Designing a minibinder against an Actinomycetes acetyltransferase

An exposed beta strand poses a double chemical problem. Its backbone groups need well-aligned hydrogen-bond partners to replace water, while its mix of greasy and polar side chains needs a matching surface. A minibinder faces both demands at this site on an Actinomycetes acetyltransferase. All structures and binding changes here are computed predictions, not measurements.

Target sequence: MAAGNRWDVGPDAVVTVGPRTYVSPDCTVVSTQGVSIGADCAIGWGVQIVDDDFHRHGSGGHVPDGPSSAPITIGDHVWVGSRAMIFKGVTIADGCIVAGGAVVTRSVEEPRSMVAGSPARVVRSDVDWT

Starting binder, 94 residues: GFVSMDKLIKPNKDGSVSLRQRIKGVIIEIDEDQKITIRPDEDSDDNADKTDVDASIDKKSVAKIVVNLKAEGYTLRLTLDLKTGALRLANRRN

Structure prediction before any mutation:
């Protein structure tokens, strides 16, 4: 029994989840532009997927200058570990593993990579999971 | 090793479907008899009482569930494919 997930889909945004993908309980998806999750994925509990950082045009310093949103694309056969966070503009290639608790702020372009940490970095290549 | 997880929604062995999700300040539930219940999420800060809801099931095949949530000049359309578990949420201006 799932406790339910939260889906906040903003104006003109689209969120898709492919066939045979499982989303564990207590996940949050917030999209103001677009989030796509491919087929045959496993999304761990408490995962956060947010394609907008909701910044206003900042004062300079470390505030990003670009748009507050950018789409997120998760490929096929991706395992996202529990409590991982995936942020705007990230593409995760097919077959990747996102370690539990990872904070993914950069795309994972090579298929079948494992990323871990905050911020997440590739820690293993040529992975597989079942 | 890892454990395989294989569905967002899967019909039970008797063909029933169960779902409970929170979408835009509204809780959508589908029980074992495929009856759709839609109610305000009392714990949400979204204003669910301004959300109009229209939901349907294709009775001939029960192949898809379609829920439309109308609020603030937009329609959020949920489409759930009961065979595959595929989900689409699209929020479009009316």
């Amino acid at each position: 029994m799932a406790a339910g997930n939260r889906w906040d889909v903003g104006p003109d945004a689209v969120v898709t989840v492919g066939p045979r993908t499982y989303v564990s309980p207590d996940c949050t998806v917030v999209s103001t532009q677009g989030v796509s999750i491919g087929a045959d994925c496993a999304i761990g509990w408490g995962v956060q997927i947010v394609d907008d950082d909701f910044h206003r045009h900042g004062s300079g310093g470390h505030v990003p200058d670009g748009p507050s949103s950018a789409p997120i694309t998760i490929g096929d056969h991706v395992w996202v570990g529990s409590r991982a966070m995936i942020f705007k503009g990230v593409t995760i290639a097919d077959g990747c593993i996102v370690a539990g608790g990872a904070v993914v702020t950069r795309s994972v372009e090579e298929p079948r990579s494992m990323v871990a940490g905050s911020p997440a970095r590739v820690v293993r290549s040529d992975v597989d999971w079942t | 090793g890892f454990v395989s997880m294989d569905k967002l929604i899967k019909p039970n062995k008797d063909g029933s479907v169960s779902l409970r999700q929170r979408i835009k300040g509204v809780i959508i539930e589908i029980d074992e008899d495929q009856k759709i219940t839609i109610r305000p999420d009392e714990d949400s800060d979204d204003n669910a009482d301004k959300t109009d809801v229209d939901a349907s099931i294709d009775k001939k095949s029960v192949a898809k569930i379609v829920v439309n949530l109308k609020a603030e000049g937009y329609t959020l359309r949920l489409t759930l494919d009961l065979k595959t578990g595929a989900l689409r949420l699209a929020n479009r201006r009316n």

Initially, binder strand 8 pairs with the target backbone through Leu87, Leu89 and Asn91, while Gln21 and Arg22 in strand 2 hydrogen-bond around target Trp7. Each variant is compared with the working design, meaning the best so far.

The first variant changes binder leucine 8 to aspartate in strand 1 and valine 67 to alanine in strand 6. Neither original residue has a steady target contact. Predicted affinity falls sharply, and no reliable complex emerges. Losing hydrophobic side chains may disturb the fold, but the contacts offer no explanation.

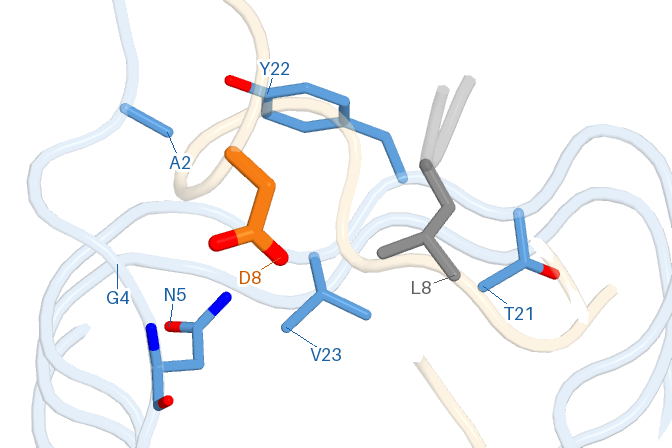
Leucine 8 to aspartate, overlaid on the earlier pose near target Gly4, Asn5 and Tyr22, with the old side chain gray, the new orange and target residues blue. Each close-up shows one of several predicted models, with close polar atoms joined by dashes; the discussion ignores those that don't recur across predictions.

Next is alanine 86 to methionine in strand 8, where the alanine rests on target Pro19. The predicted loss is large. Methionine only grazes target Val17, the pose shifts, and binder Thr84 loses target Pro19 and Arg20. The longer side chain probably cannot fit.

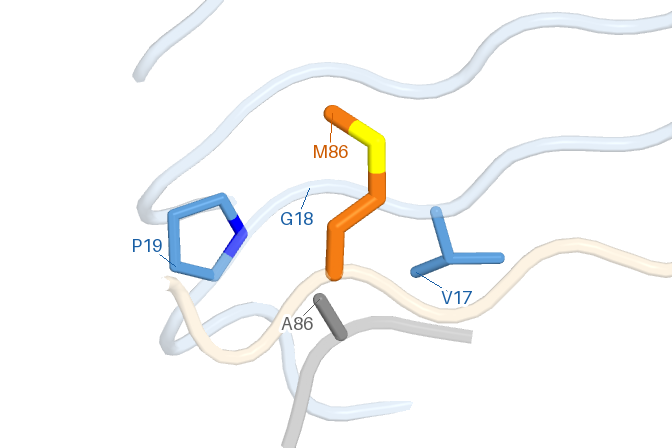
Alanine 86 to methionine, with target Val17, Gly18 and Pro19.

Leucine 89 to methionine comes with arginine 93 to methionine, both in strand 8. The leucine packs against target Trp7 and Val9 and pairs with Val15, while the arginine skims target Asp12. Predicted affinity drops steeply, leaving no dependable pose. Leucine's branched shape may matter, though neither mutation is tested alone.

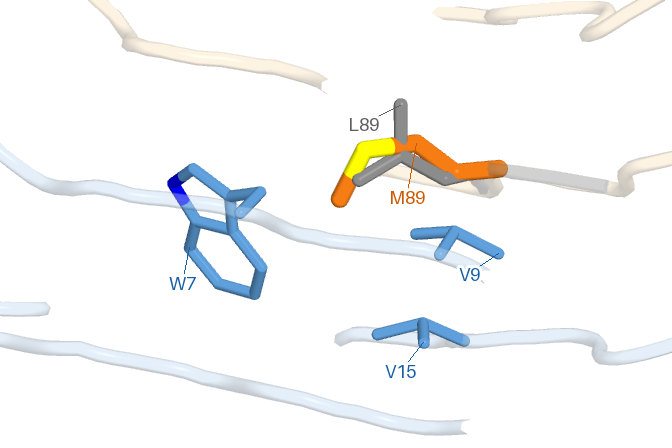
Leucine 89 to methionine, with target Trp7, Val9 and Val15.

In strand 7, leucine 76 to valine shortens a side chain touching target Val9. This is predicted to be very damaging, with no convincing complex. Valine may leave a gap at the interface or within the binder.

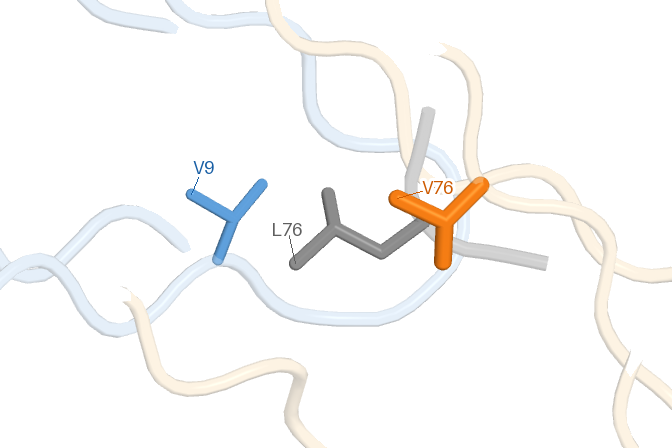
Leucine 76 to valine, beside target Val9.

Phenylalanine 2 to tyrosine, in a loop without steady target contacts, is paired with alanine 86 to threonine, against target Pro19. A large predicted loss follows, and the binder's placement becomes uncertain. Crowding at position 86 would fit the methionine result, but the tyrosine could contribute.

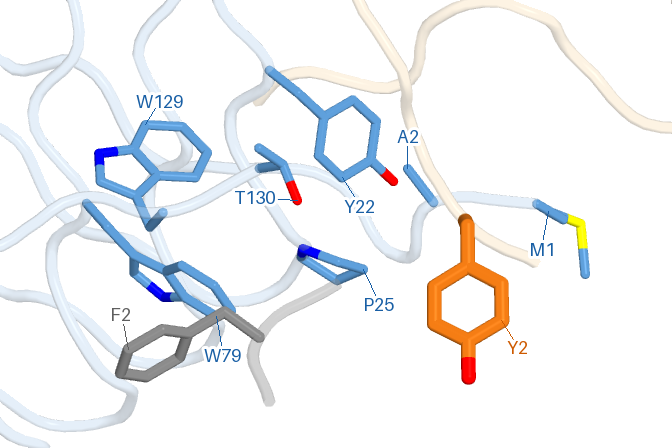
Phenylalanine 2 to tyrosine, overlaid on the earlier pose near target Tyr22, Trp79 and Trp129.

Another variant combines leucine 87 to glutamate with alanine 90 to asparagine. The leucine lies against target Trp7 and Val17, the alanine against target Val14. Predicted affinity falls heavily, with no clear pose. Burying a carboxylate among hydrophobic groups is a plausible cause, although it is not isolated.

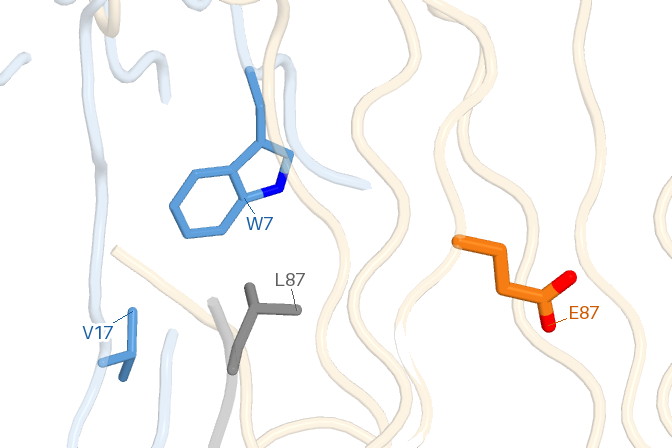
Leucine 87 to glutamate, overlaid on the earlier pose near target Trp7 and Val17.

Arginine 88 to glutamine accompanies asparagine 91 to proline. The arginine touches target Thr16, and the asparagine hydrogen-bonds to the target backbone at Val9, Gly10, Asp12 and Ala13. Predicted affinity falls. In a shifted pose, glutamine still meets Thr16, proline touches target Pro11 and Ala13, and binder Lys24 gains a salt bridge to target Asp8. Proline cannot donate hydrogen bonds, which may outweigh the new contacts.

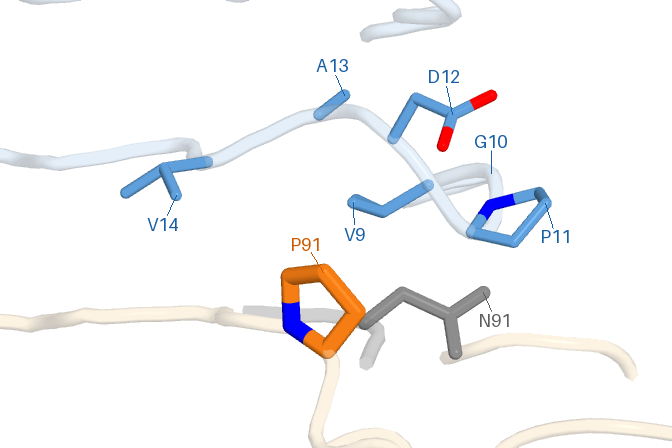
Asparagine 91 to proline, with target Val9 through Val14.

Arginine 20 to glutamate reverses a strand 2 charge that brushes target Gly4 and Asn5. The result is a predicted loss. Glutamate brushes the same residues, while binder Asn91 gains packing with target Val9 and binder Ala90 leaves target Val14. These small changes do not clearly explain the outcome.

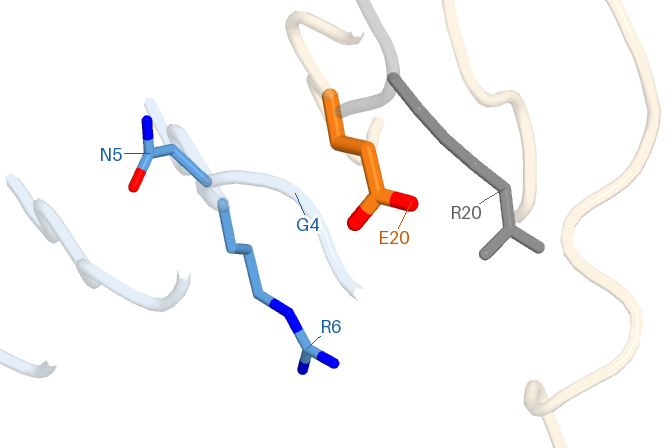
Arginine 20 to glutamate, overlaid in the new pose near target Gly4, Asn5 and Arg6.

Phenylalanine 2 to isoleucine and leucine 76 to tyrosine alter the unengaged loop and a contact with target Val9, respectively. The pair is predicted to be highly damaging, and no trustworthy pose remains. Together with the valine result, this hints that position 76 suits leucine's size and shape.

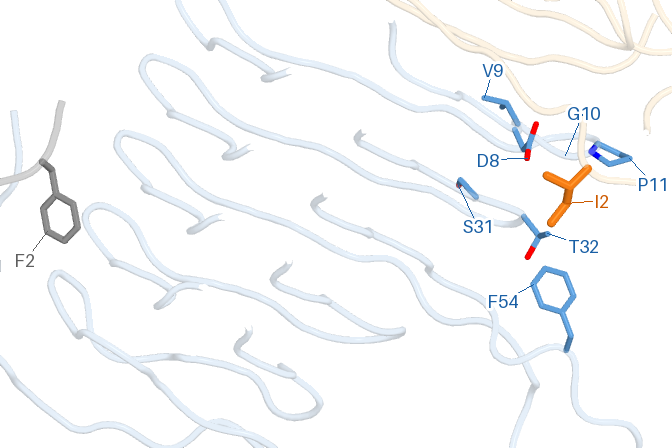
Phenylalanine 2 to isoleucine, overlaid on the earlier pose near target Asp8, Val9 and Phe54.

Asparagine 91 to phenylalanine replaces the binder residue bonded to the target turn around Gly10. Predicted affinity plunges, with no settled complex. The ring probably crowds the turn, and it cannot supply the amide's hydrogen bonds.

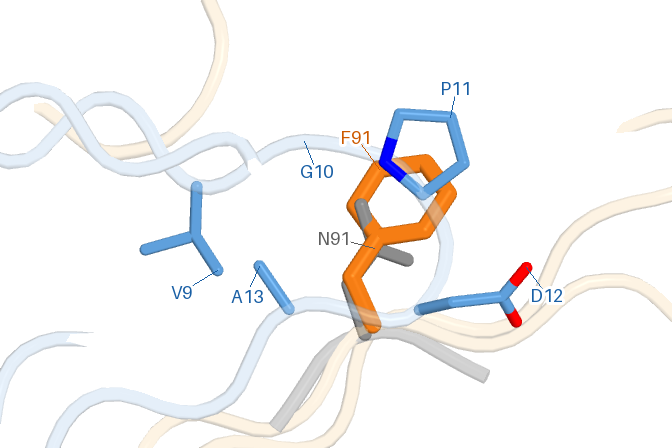
Asparagine 91 to phenylalanine, with target Val9 through Ala13.

In strand 2, arginine 22 to asparagine changes a residue whose backbone pairs with target Asn5 and Trp7. This is predicted to be damaging. The pose shifts, and asparagine only skims target Trp7 and Asp8. Its weaker preference for strands may undo the pairing.

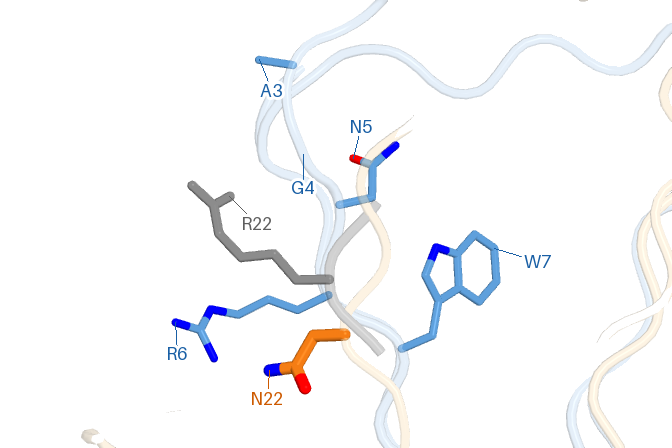
Arginine 22 to asparagine, with target Ala3 through Trp7.

Leucine 8 to aspartate returns, now with lysine 64 to histidine in strand 6. Neither original residue steadily touches the target. Predicted affinity rises greatly, and this becomes the working design. Binder Asp8 lies against target Gly4 and hydrogen-bonds to the backbone of target Asn5, while binder His64 makes no steady contact.

The pose shifts so that binder strand 1 pairs along target Asn5 to Val9, and binder Phe2 settles against target Asp8, Val9 and Gly10. Binder Leu76 and Ala90 lose their packing on the target. The new pairing probably underlies the gain, but aspartate cannot take sole credit, since it also appears in the first variant with a different partner.

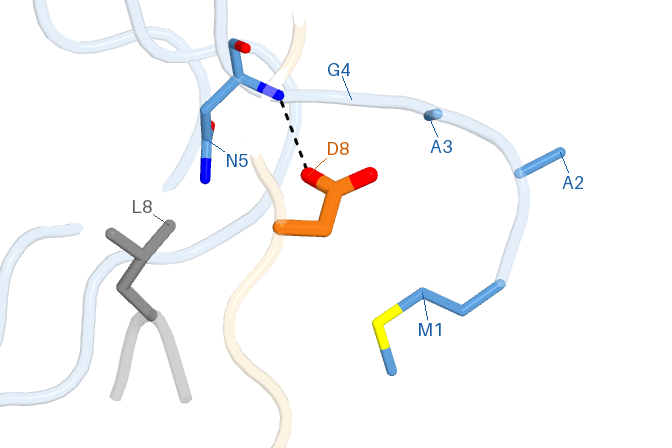
Leucine 8 to aspartate, overlaid in the new pose near target Met1 through Asn5.

On this background come phenylalanine 2 to methionine and valine 3 to serine. The ring contacts target Asp8, Val9, Gly10, Val30, Thr32 and Phe54, and the valine pairs with the backbone of target Val9. The predicted loss is severe. Both positions disengage as the pose shifts, and binder Ser4 and Met5 lose target Asp8 and Trp7. Removing a ring and a strand-favoring residue together may release this segment.

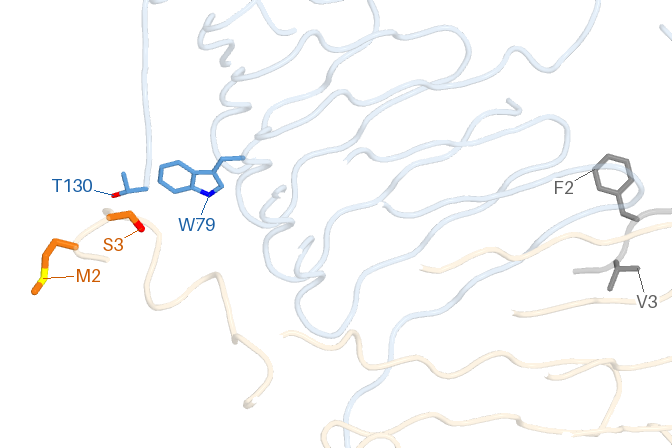
Phenylalanine 2 to methionine and valine 3 to serine, overlaid in the new pose with target Trp79 and Thr130.

Methionine 5 to phenylalanine is tried with aspartate 8 to lysine. The methionine pairs with and packs against target Trp7, while the aspartate meets target Gly4 and Asn5. Predicted affinity falls sharply. Neither replacement holds a contact, the binder moves, and its Asp6 loses a salt bridge to target Arg6. Added bulk, reversed charge or both could be responsible.

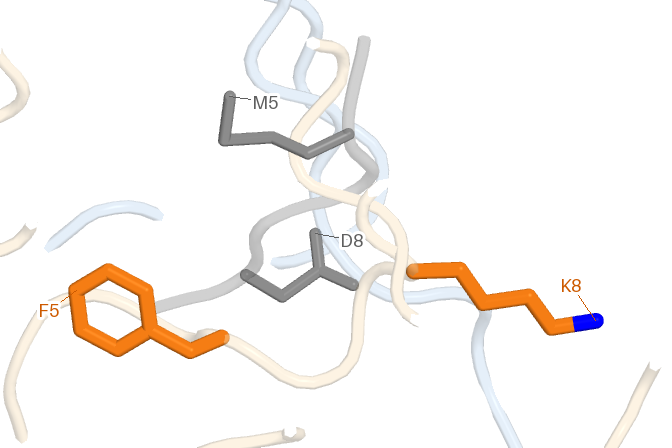
Methionine 5 to phenylalanine and aspartate 8 to lysine, overlaid in the new pose with no target residue close enough to draw.

Alanine 90 to phenylalanine enlarges a binder residue now only grazing target Ala13 and Val14. It is predicted to be tolerated, with no clear change, and is not kept. The ring meets target Asp12 and Val14, but strand 1 loses hydrogen bonds to target Asn5 and Trp7, perhaps cancelling any benefit.

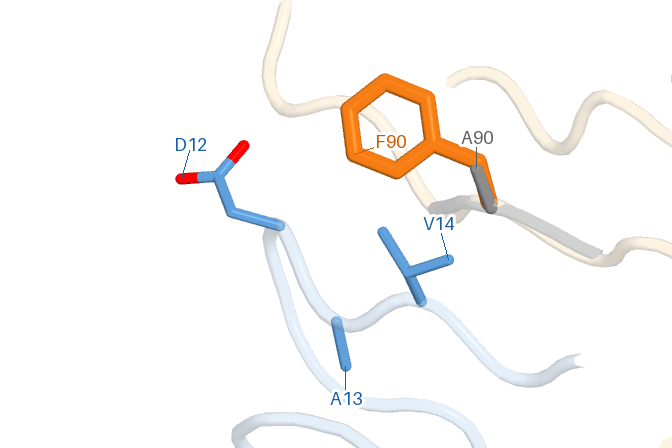
Alanine 90 to phenylalanine, with target Asp12, Ala13 and Val14.

In strand 1, isoleucine 9 to tryptophan alters a glancing contact with target Tyr22. Predicted affinity falls. Tryptophan merely brushes target Thr21 and Tyr22, while binder Lys7 loses a hydrogen bond to target Trp7 and binder Leu87 loses packing there. The bulk seems to disturb its neighbors without finding a pocket.

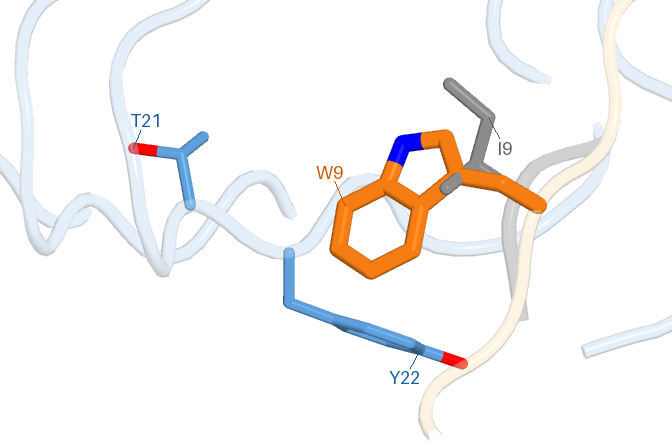
Isoleucine 9 to tryptophan, with target Thr21 and Tyr22.

Phenylalanine 2 to histidine comes with arginine 92 to lysine in strand 8. The phenylalanine covers the patch around target Val9 and Phe54, and the arginine skims target Asp12. Predicted affinity is essentially unchanged, so the working design stays. Histidine keeps much of the packing and hydrogen-bonds to target Asp8, possibly offsetting lost contact with target Val30 and Thr32. Lysine remains peripheral.

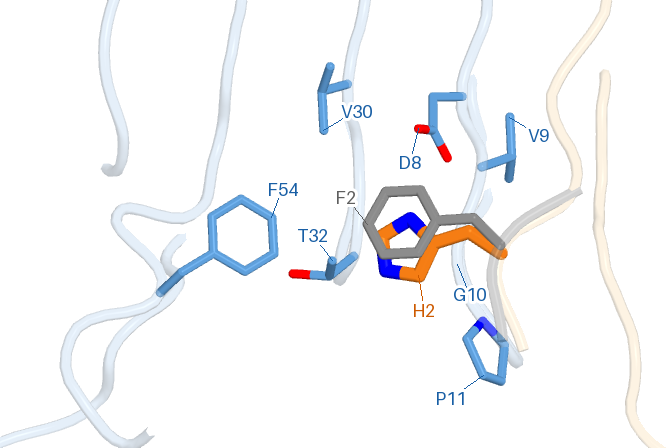
Phenylalanine 2 to histidine, with target Asp8, Val9, Gly10 and Phe54.

Lysine 7 to leucine changes a strand 1 residue that packs against target Trp7 and bonds through its backbone to target Asn5 and Trp7. There is a predicted gain, and the mutation is kept. Leucine preserves those contacts, binder Asp8 adds a hydrogen bond to target Asn5, and binder Leu89 moves its packing from target Val9 to Val15. An uncharged, branched side chain may fit the indole better and avoid repulsion from target Arg6.

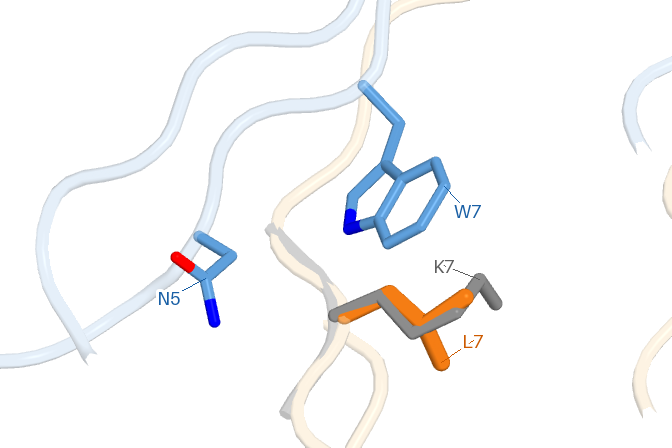
Lysine 7 to leucine, with target Asn5 and Trp7.

The best design overall therefore carries lysine 7 to leucine, leucine 8 to aspartate and lysine 64 to histidine. Its predicted binding is far better than the start's, and its interface is modelled with confidence.

Final sequence: GFVSMDLDIKPNKDGSVSLRQRIKGVIIEIDEDQKITIRPDEDSDDNADKTDVDASIDKKSVAHIVVNLKAEGYTLRLTLDLKTGALRLANRRN

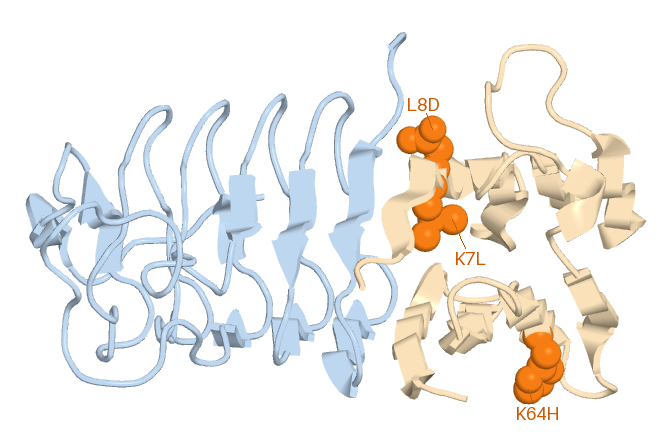
The final complex, with the target pale blue, the binder pale orange and the mutated side chains as orange spheres.

The predictions favor a binder that pairs with the target backbone along two strands. In strand 1, Val3, Met5 and Leu7 do the pairing, with the latter two placing nonpolar side chains against target Trp7. Binder Ser4, Asp6 and Asp8 provide polar partners for target Asp8, Arg6 and Asn5, respectively. In this pose, position 2 appears to suit a flat ring, either phenylalanine or histidine.

Along strand 8, the favored pattern is a small residue at 86 against target Pro19, leucines at 87 and 89 around target Trp7, and asparagine at 91 to bond with the target turn. Positions 90 and 92 seem more permissive. The predictions argue against bulk at binder positions 9 and 86 and against losing the amide at 91. Less directly, since those mutations come in pairs, they also discourage charge at 87 and changes that loosen strand 1.